Engineer: What surface of the target does the binder cover?

Analyst: On this catfish C-C motif chemokine, it covers a helix near the C-terminus, the loop that follows, and a neighbouring strand. Every structure and outcome here is computed, not measured.

Engineer: The target sequence is MDFKILLLLLCITFISVQGEAPRCCLSTAPVSRRMLRDVEDFYIQSSNGRCDIDALVLLIRGKKLCAPLWQLKPVERIITIKMAGRFPSPN

The starting 73-residue minibinder is PPDEELAVENLKRVKSYLKNKKFGISKDLAADLLKIVSDISKLAAKSEDKEFKKIVKKEVSEIIKLLKEKVEN

Co-folded model of the target and the binder:
């Protein structure tokens, strides 16, 4: 067995096993306030990485949505309100 | 007292959110959650209920550890 062919097959296998990278958002559209209330998680897609545009990636009801970055603050506020519950502030 | 029960419930909610979070956390969100935790720590500092203080100390410690793990730079 040719050792160089084995090394090539190993390289191809490693490339293939890096596998299913999450698909980048190709465009964004504002997400309705009603839908933002159901946000479960989010992350920032950066144009400085392997993706072409910046996007706020939202996980809502098990689905990925691509939002513009300006919706980051609304999302953070919604999550903070959910976490605060009905706890009375000392101040 | 109801305020202390709500405080513990809120800490456990923050902890559960951070444990279930799949991605890193933004600095602004981390600061907002830390404010909630800080306000509850102040309530615990004023309380004479030793069991409440013990629970808050434990939950806050766990939340701080999770926040450090999730913070994006």
């Amino acid at each position: 067995m040719d050792f160089k062919i084995l090394l090539l097959l190993l390289c191809i296998t490693f490339i293939s096993v890096q596998g299913e990278a999450p698909r980048c958002c190709l465009s964004t559209a504002p997400v309705s306030r009603r839908m933002l209330r159901d946000v479960e998680d989010f992350y920032i897609q950066s144009s400085n990485g392997r993706c072409d545009i910046d996007a706020l990636v939202l996980l809502i009801r098990g689905k990925k949505l691509c939002a513009p970055l300006w919706q980051l603050k609304p999302v953070e506020r919604i999550i903070t309100i959910k976490m605060a519950g009905r706890f009375p502030s000392p101040n | 007292p109801p305020d202390e029960e709500l405080a513990v419930e809120n800490l456990k909610r923050v902890k559960s959110y951070l444990k279930n979070k799949k991605f890193g956390i933004s600095k602004d969100l981390a600061a907002d959650l830390l404010k909630i935790v800080s306000d509850i720590s102040k309530l615990a500092a004023k309380s004479e209920d030793k069991e409440f203080k013990k629970i808050v100390k434990k939950e806050v410690s766990e939340i701080i550890k999770l926040l450090k793990e999730k913070v994006e730079n």

The first mutant has Leu29His and Asp32Pro in the binder's second helix. What happens?

Analyst: Leu29 rests against target Phe42, Glu76 and Ile79, while Asp32 hydrogen-bonds to target Thr80. The pair is predicted to be very harmful. Both replacements keep their neighbours, but that bond disappears, along with polar links to target Lys73, Glu76 and Met83. Proline may distort the helix, though histidine could also contribute.

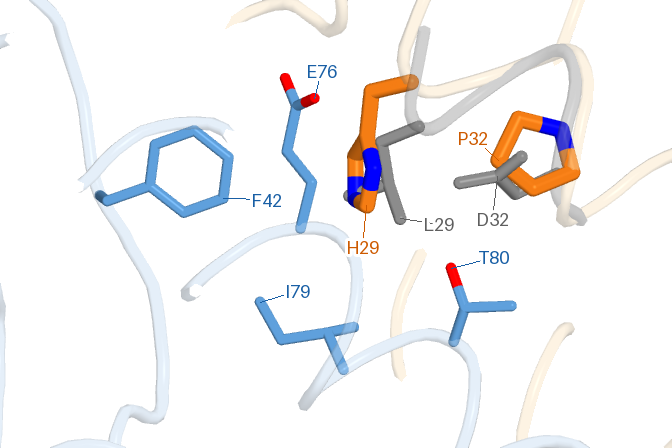
Leu29His and Asp32Pro beside target Phe42, Glu76, Ile79 and Thr80, with old side chains gray, new ones orange and target residues blue. In every panel, a dashed line is a polar contact in that particular model; the discussion ignores those that don't recur across predictions.

Engineer: What about Phe23Lys with Asp39Leu?

Analyst: Phe23, in a binder loop, lies against target Asp41 and Tyr43, bonding to Asp41 through its backbone. Asp39, in the second helix, touches target Pro90. These changes are predicted to be severely harmful, leaving no reliable placement. Losing the aromatic ring may matter, but their effects can't be separated.

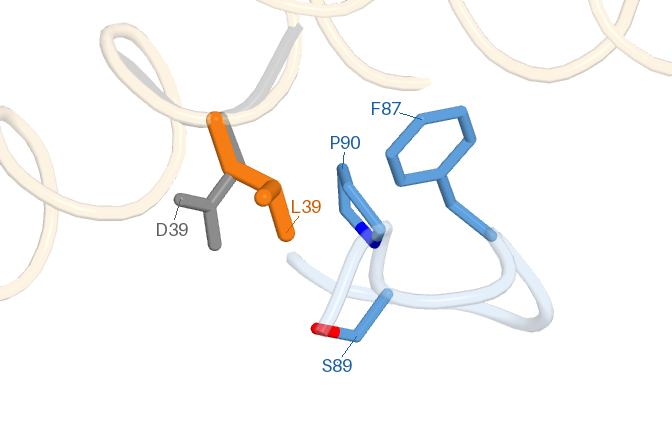
Asp39Leu, overlaid on the earlier pose, near target Phe87, Ser89 and Pro90.

Engineer: And Arg13Lys, in the first helix?

Analyst: Arg13 leans on target Met83 and hydrogen-bonds to its backbone. The prediction is that lysine is very harmful. It only grazes target Lys82 and Met83, and the binder's loop loses contacts with target Asp41. Positive charge alone seems insufficient without arginine's reach and multiple hydrogen-bond donors.

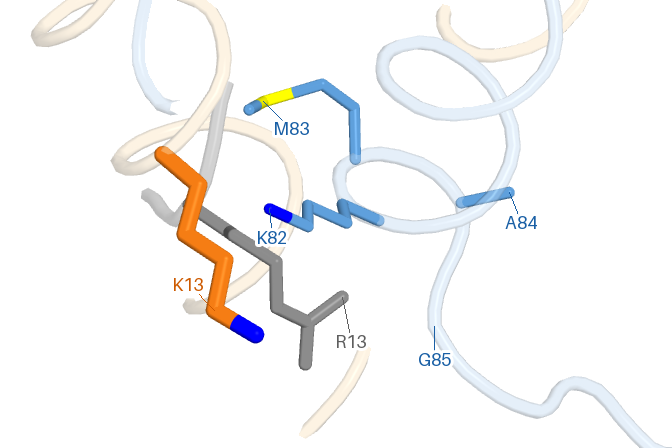
Arg13Lys beside target Lys82, Met83, Ala84 and Gly85.

Engineer: How does Arg13Tyr compare with the best design so far?

Analyst: It replaces the same Met83 contact and is also predicted to be very harmful. No dependable binding position emerges. A rigid ring probably can't reproduce arginine's approach to the backbone.

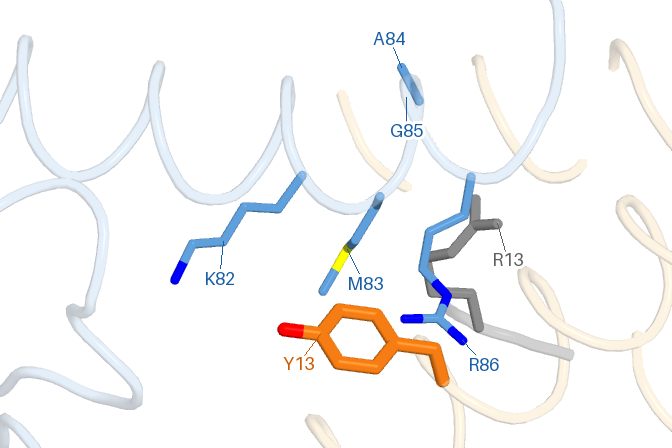
Arg13Tyr near target Lys82 through Arg86.

Engineer: What comes of Lys22Glu with Asp39Ser?

Analyst: The backbone of loop residue Lys22 bonds to target Asp41, and Asp39 touches target Pro90. Together the changes are predicted to be harmful. Ser39 still reaches Pro90, but binder residues 22 and 23 let go of Asp41, although binder Tyr17 gains it. Repulsion between Glu22 and Asp41 is one possible cause.

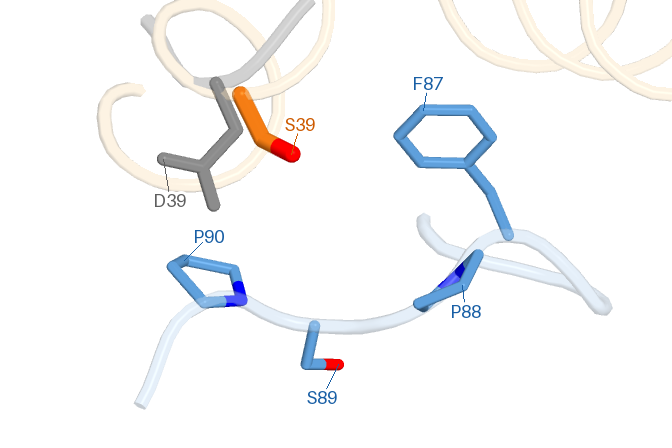
Asp39Ser beside target Phe87 through Pro90.

Engineer: What does Ala7Gly do?

Analyst: Ala7, in the first helix, touches target Phe87. Glycine is predicted to be helpful, so this mutant becomes the best design so far. It has no lasting target contact, and hydrogen bonds from binder Arg13, Phe23 and Asp32 disappear. The contacts don't explain the gain.

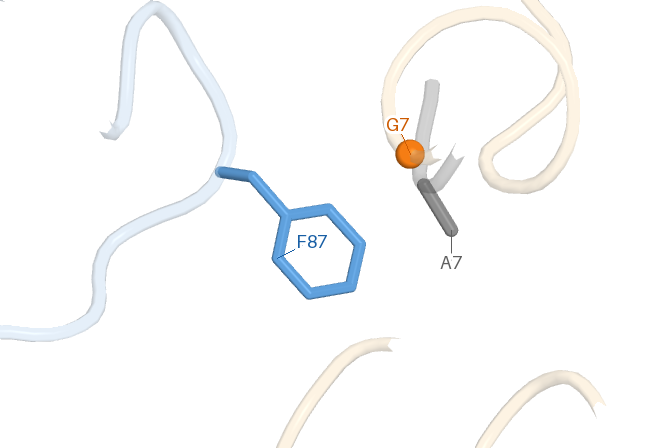
Ala7Gly next to target Phe87.

Engineer: On that background, what about Pro1Ser with Asn10Ala?

Analyst: Pro1, at the binder's tip, has no regular partner. Asn10, in the first helix, touches target Ala84 and bonds to its backbone. This combination is predicted to be very harmful, and its placement is uncertain. Alanine's side chain can't make that bond, but the serine could be responsible too.

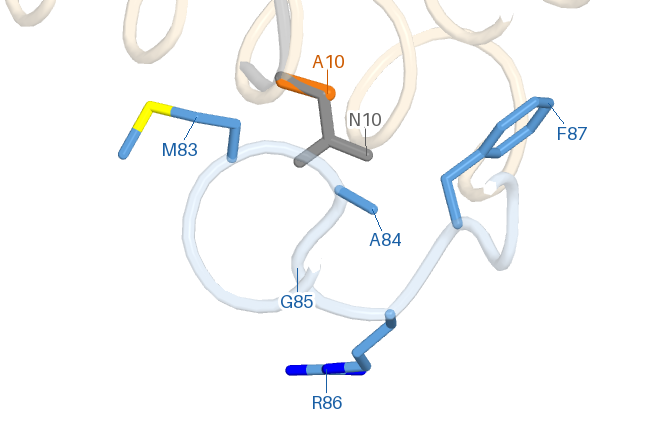
Asn10Ala, overlaid on the earlier pose, near target Met83 through Phe87.

Engineer: And Val14Ile with Leu29Val?

Analyst: Val14, in the first helix, meets target Met83, while Leu29 covers target Phe42, Glu76 and Ile79. Predictions mark the pair as highly harmful, with no trustworthy arrangement of the complex. Isoleucine may crowd Met83, or the shorter valine may leave a gap.

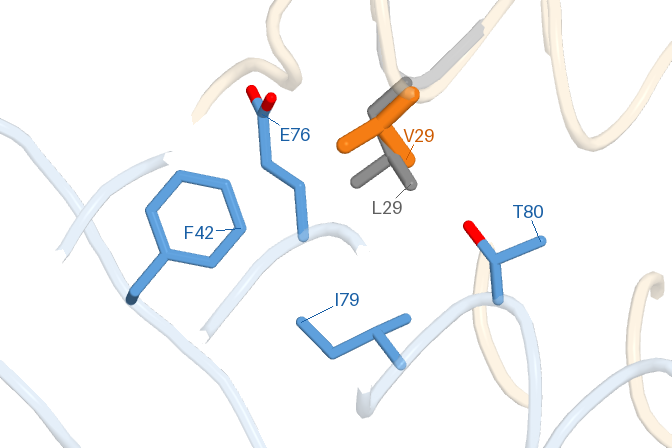
Leu29Val, overlaid on the earlier pose, near target Phe42, Glu76, Ile79 and Thr80.

Engineer: How does Asp32Pro fare alone?

Analyst: In the best design so far, Asp32 simply rests on target Thr80. Proline is predicted to be very harmful by itself, giving no convincing placement. It lacks the backbone NH that a helix relies on, so it probably disrupts this one, as it may have in the first mutant.

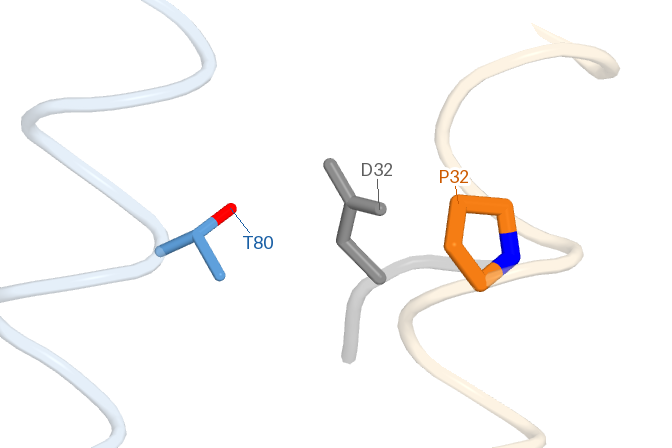
Asp32Pro, overlaid on the earlier pose, beside target Thr80.

Engineer: What about its neighbour, with Leu33Phe?

Analyst: Leu33 lies against target Met83. This change is predicted to be helpful and is carried forward. Phe33 reaches both Ile79 and Met83 on the target, binder Arg13 and Asp32 regain their hydrogen bonds, and binder Leu6 meets target Phe87. The larger ring likely fills this hydrophobic patch better.

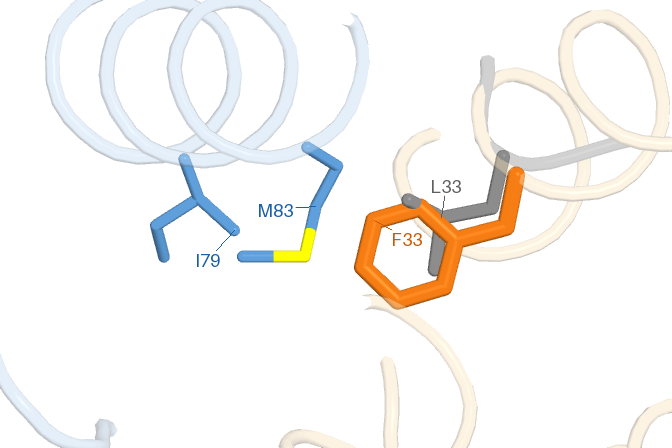
Leu33Phe beside target Ile79 and Met83.

Engineer: What happens with Asn10Ala and Lys21Arg?

Analyst: Asn10 bonds to the backbone of target Ala84, and Lys21, in the loop, forms a salt bridge with target Asp41. The pair is predicted to be helpful, and both stay in the best design so far. Ala10 still touches Ala84, whose backbone now bonds to binder Arg13. Arg21 keeps the bridge and adds a bond to target Phe42's backbone. Binder Tyr17 engages Asp41 as Lys22 and Phe23 release it. Neither change can take sole credit, but Asn10 appears dispensable in this setting.

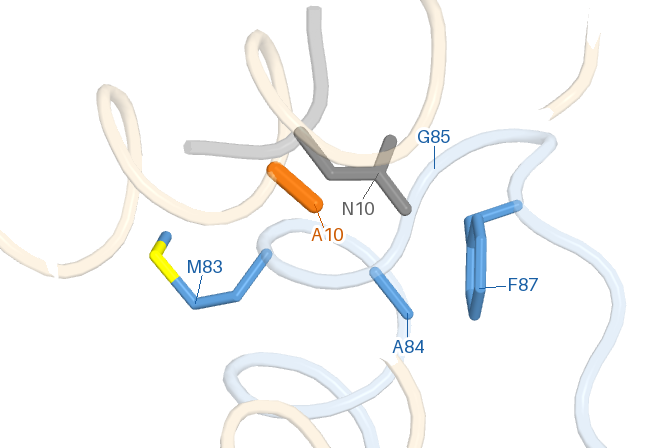
Asn10Ala near target Met83, Ala84, Gly85 and Phe87.

Engineer: And Ala10Val from there?

Analyst: Ala10 sits against target Ala84. Valine is predicted to be harmful. It keeps that contact, but binder Arg13 loses its bond to Ala84 and binder Ile36 no longer touches it. The branched side chain may push those neighbours away.

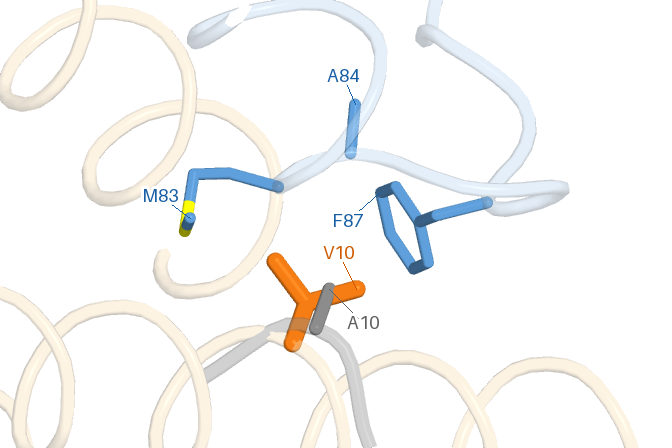
Ala10Val near target Met83, Ala84 and Phe87.

Engineer: What does Arg13Trp do?

Analyst: Arg13 now bonds to the backbones of target Lys82, Met83 and Ala84. Replacing it with tryptophan is predicted to be severely harmful, and the binder finds no clear position. Arginine seems to cap the exposed carbonyls at the target helix's end, which a bulky ring with one donor would do poorly.

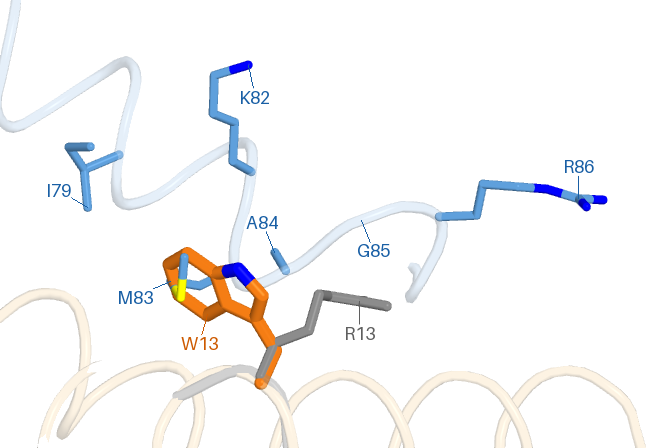
Arg13Trp, overlaid on the earlier pose, near target Ile79 and Lys82 through Arg86.

Engineer: How about Phe33Tyr?

Analyst: Phe33 covers target Ile79 and Met83. The added hydroxyl is predicted to be very harmful. Tyr33 trades Ile79 for target Thr80, and binder Asp32 loses its bond to that threonine. A patch suited to leucine or phenylalanine probably accommodates a polar tip badly.

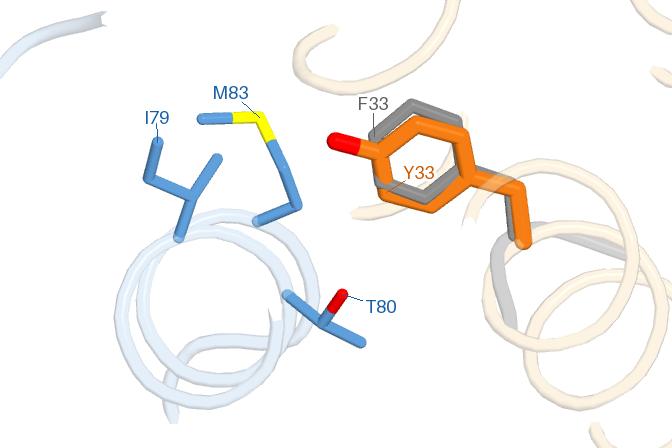
Phe33Tyr beside target Ile79, Thr80 and Met83.

Engineer: And Arg13Val with Ile36Val?

Analyst: Arg13 makes those three backbone bonds, while Ile36, in the second helix, touches target Met83 and Ala84. In the predictions this mutant is very harmful, with no credible docking arrangement. Valine's side chain can't donate hydrogen bonds, which fits the other results at position 13, though shortening Ile36 may add to the damage.

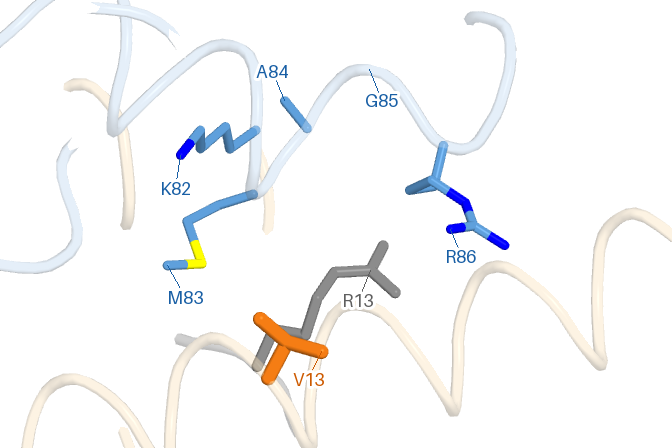
Arg13Val near target Lys82 through Arg86.

Engineer: What about Ile36Ala with Ile40Asp?

Analyst: Ile36 meets target Met83 and Ala84, and Ile40, one turn along, meets target Phe87. The two are predicted to be harmful together. Ala36 only brushes Ala84, while Asp40 swaps Phe87 for a salt bridge with target Arg86. That bridge apparently doesn't repay the lost hydrophobic contact.

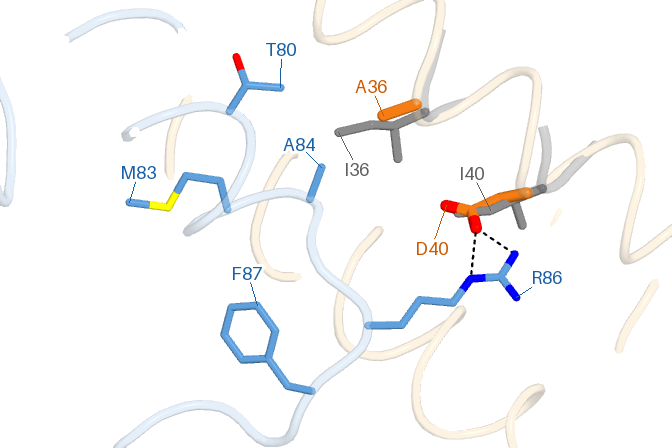
Ile36Ala and Ile40Asp near target Thr80, Met83, Ala84, Arg86 and Phe87.

Engineer: Which design is best overall?

Analyst: The one carrying Ala7Gly, Asn10Ala, Lys21Arg and Leu33Phe. It is predicted to be far better than the start, with a confidently modelled interface. Its sequence is PPDEELGVEALKRVKSYLKNRKFGISKDLAADFLKIVSDISKLAAKSEDKEFKKIVKKEVSEIIKLLKEKVEN

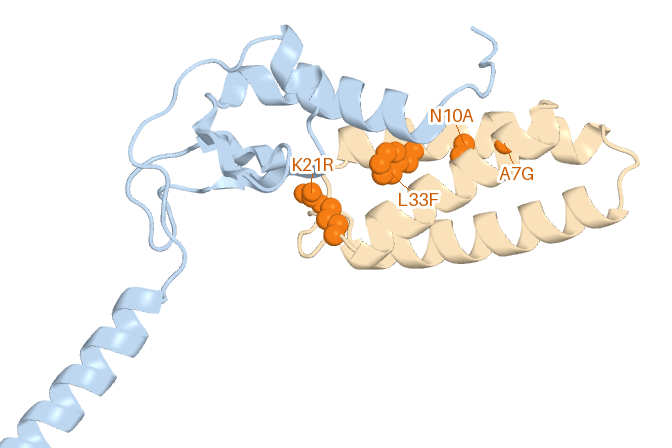
The final complex, with the target pale blue, the binder pale orange and changed side chains as orange spheres.

Engineer: So what does this target want from a binder?

Analyst: The predictions favor hydrophobic cover around target Ile79, Met83 and Ala84, supplied by binder Val14, Tyr17, Phe33 and Ile36. Binder Leu6, Ile40 and Leu43 extend it over target Phe87, while Leu29 and Phe23 meet target Phe42 and Tyr43, respectively. Several of these roles rest on contacts or paired changes alone.

They also favor arginine at binder position 13 for the target helix's end, and small residues at 7 and 10. In the best model, binder Arg21 and Tyr17 hold target Asp41, and binder Asp32 bonds to target Thr80.

They disfavor replacing Arg13, even with lysine, as well as proline at 32, tyrosine at 33, valine at 10, and trading the isoleucines at 36 and 40 together for small or charged residues.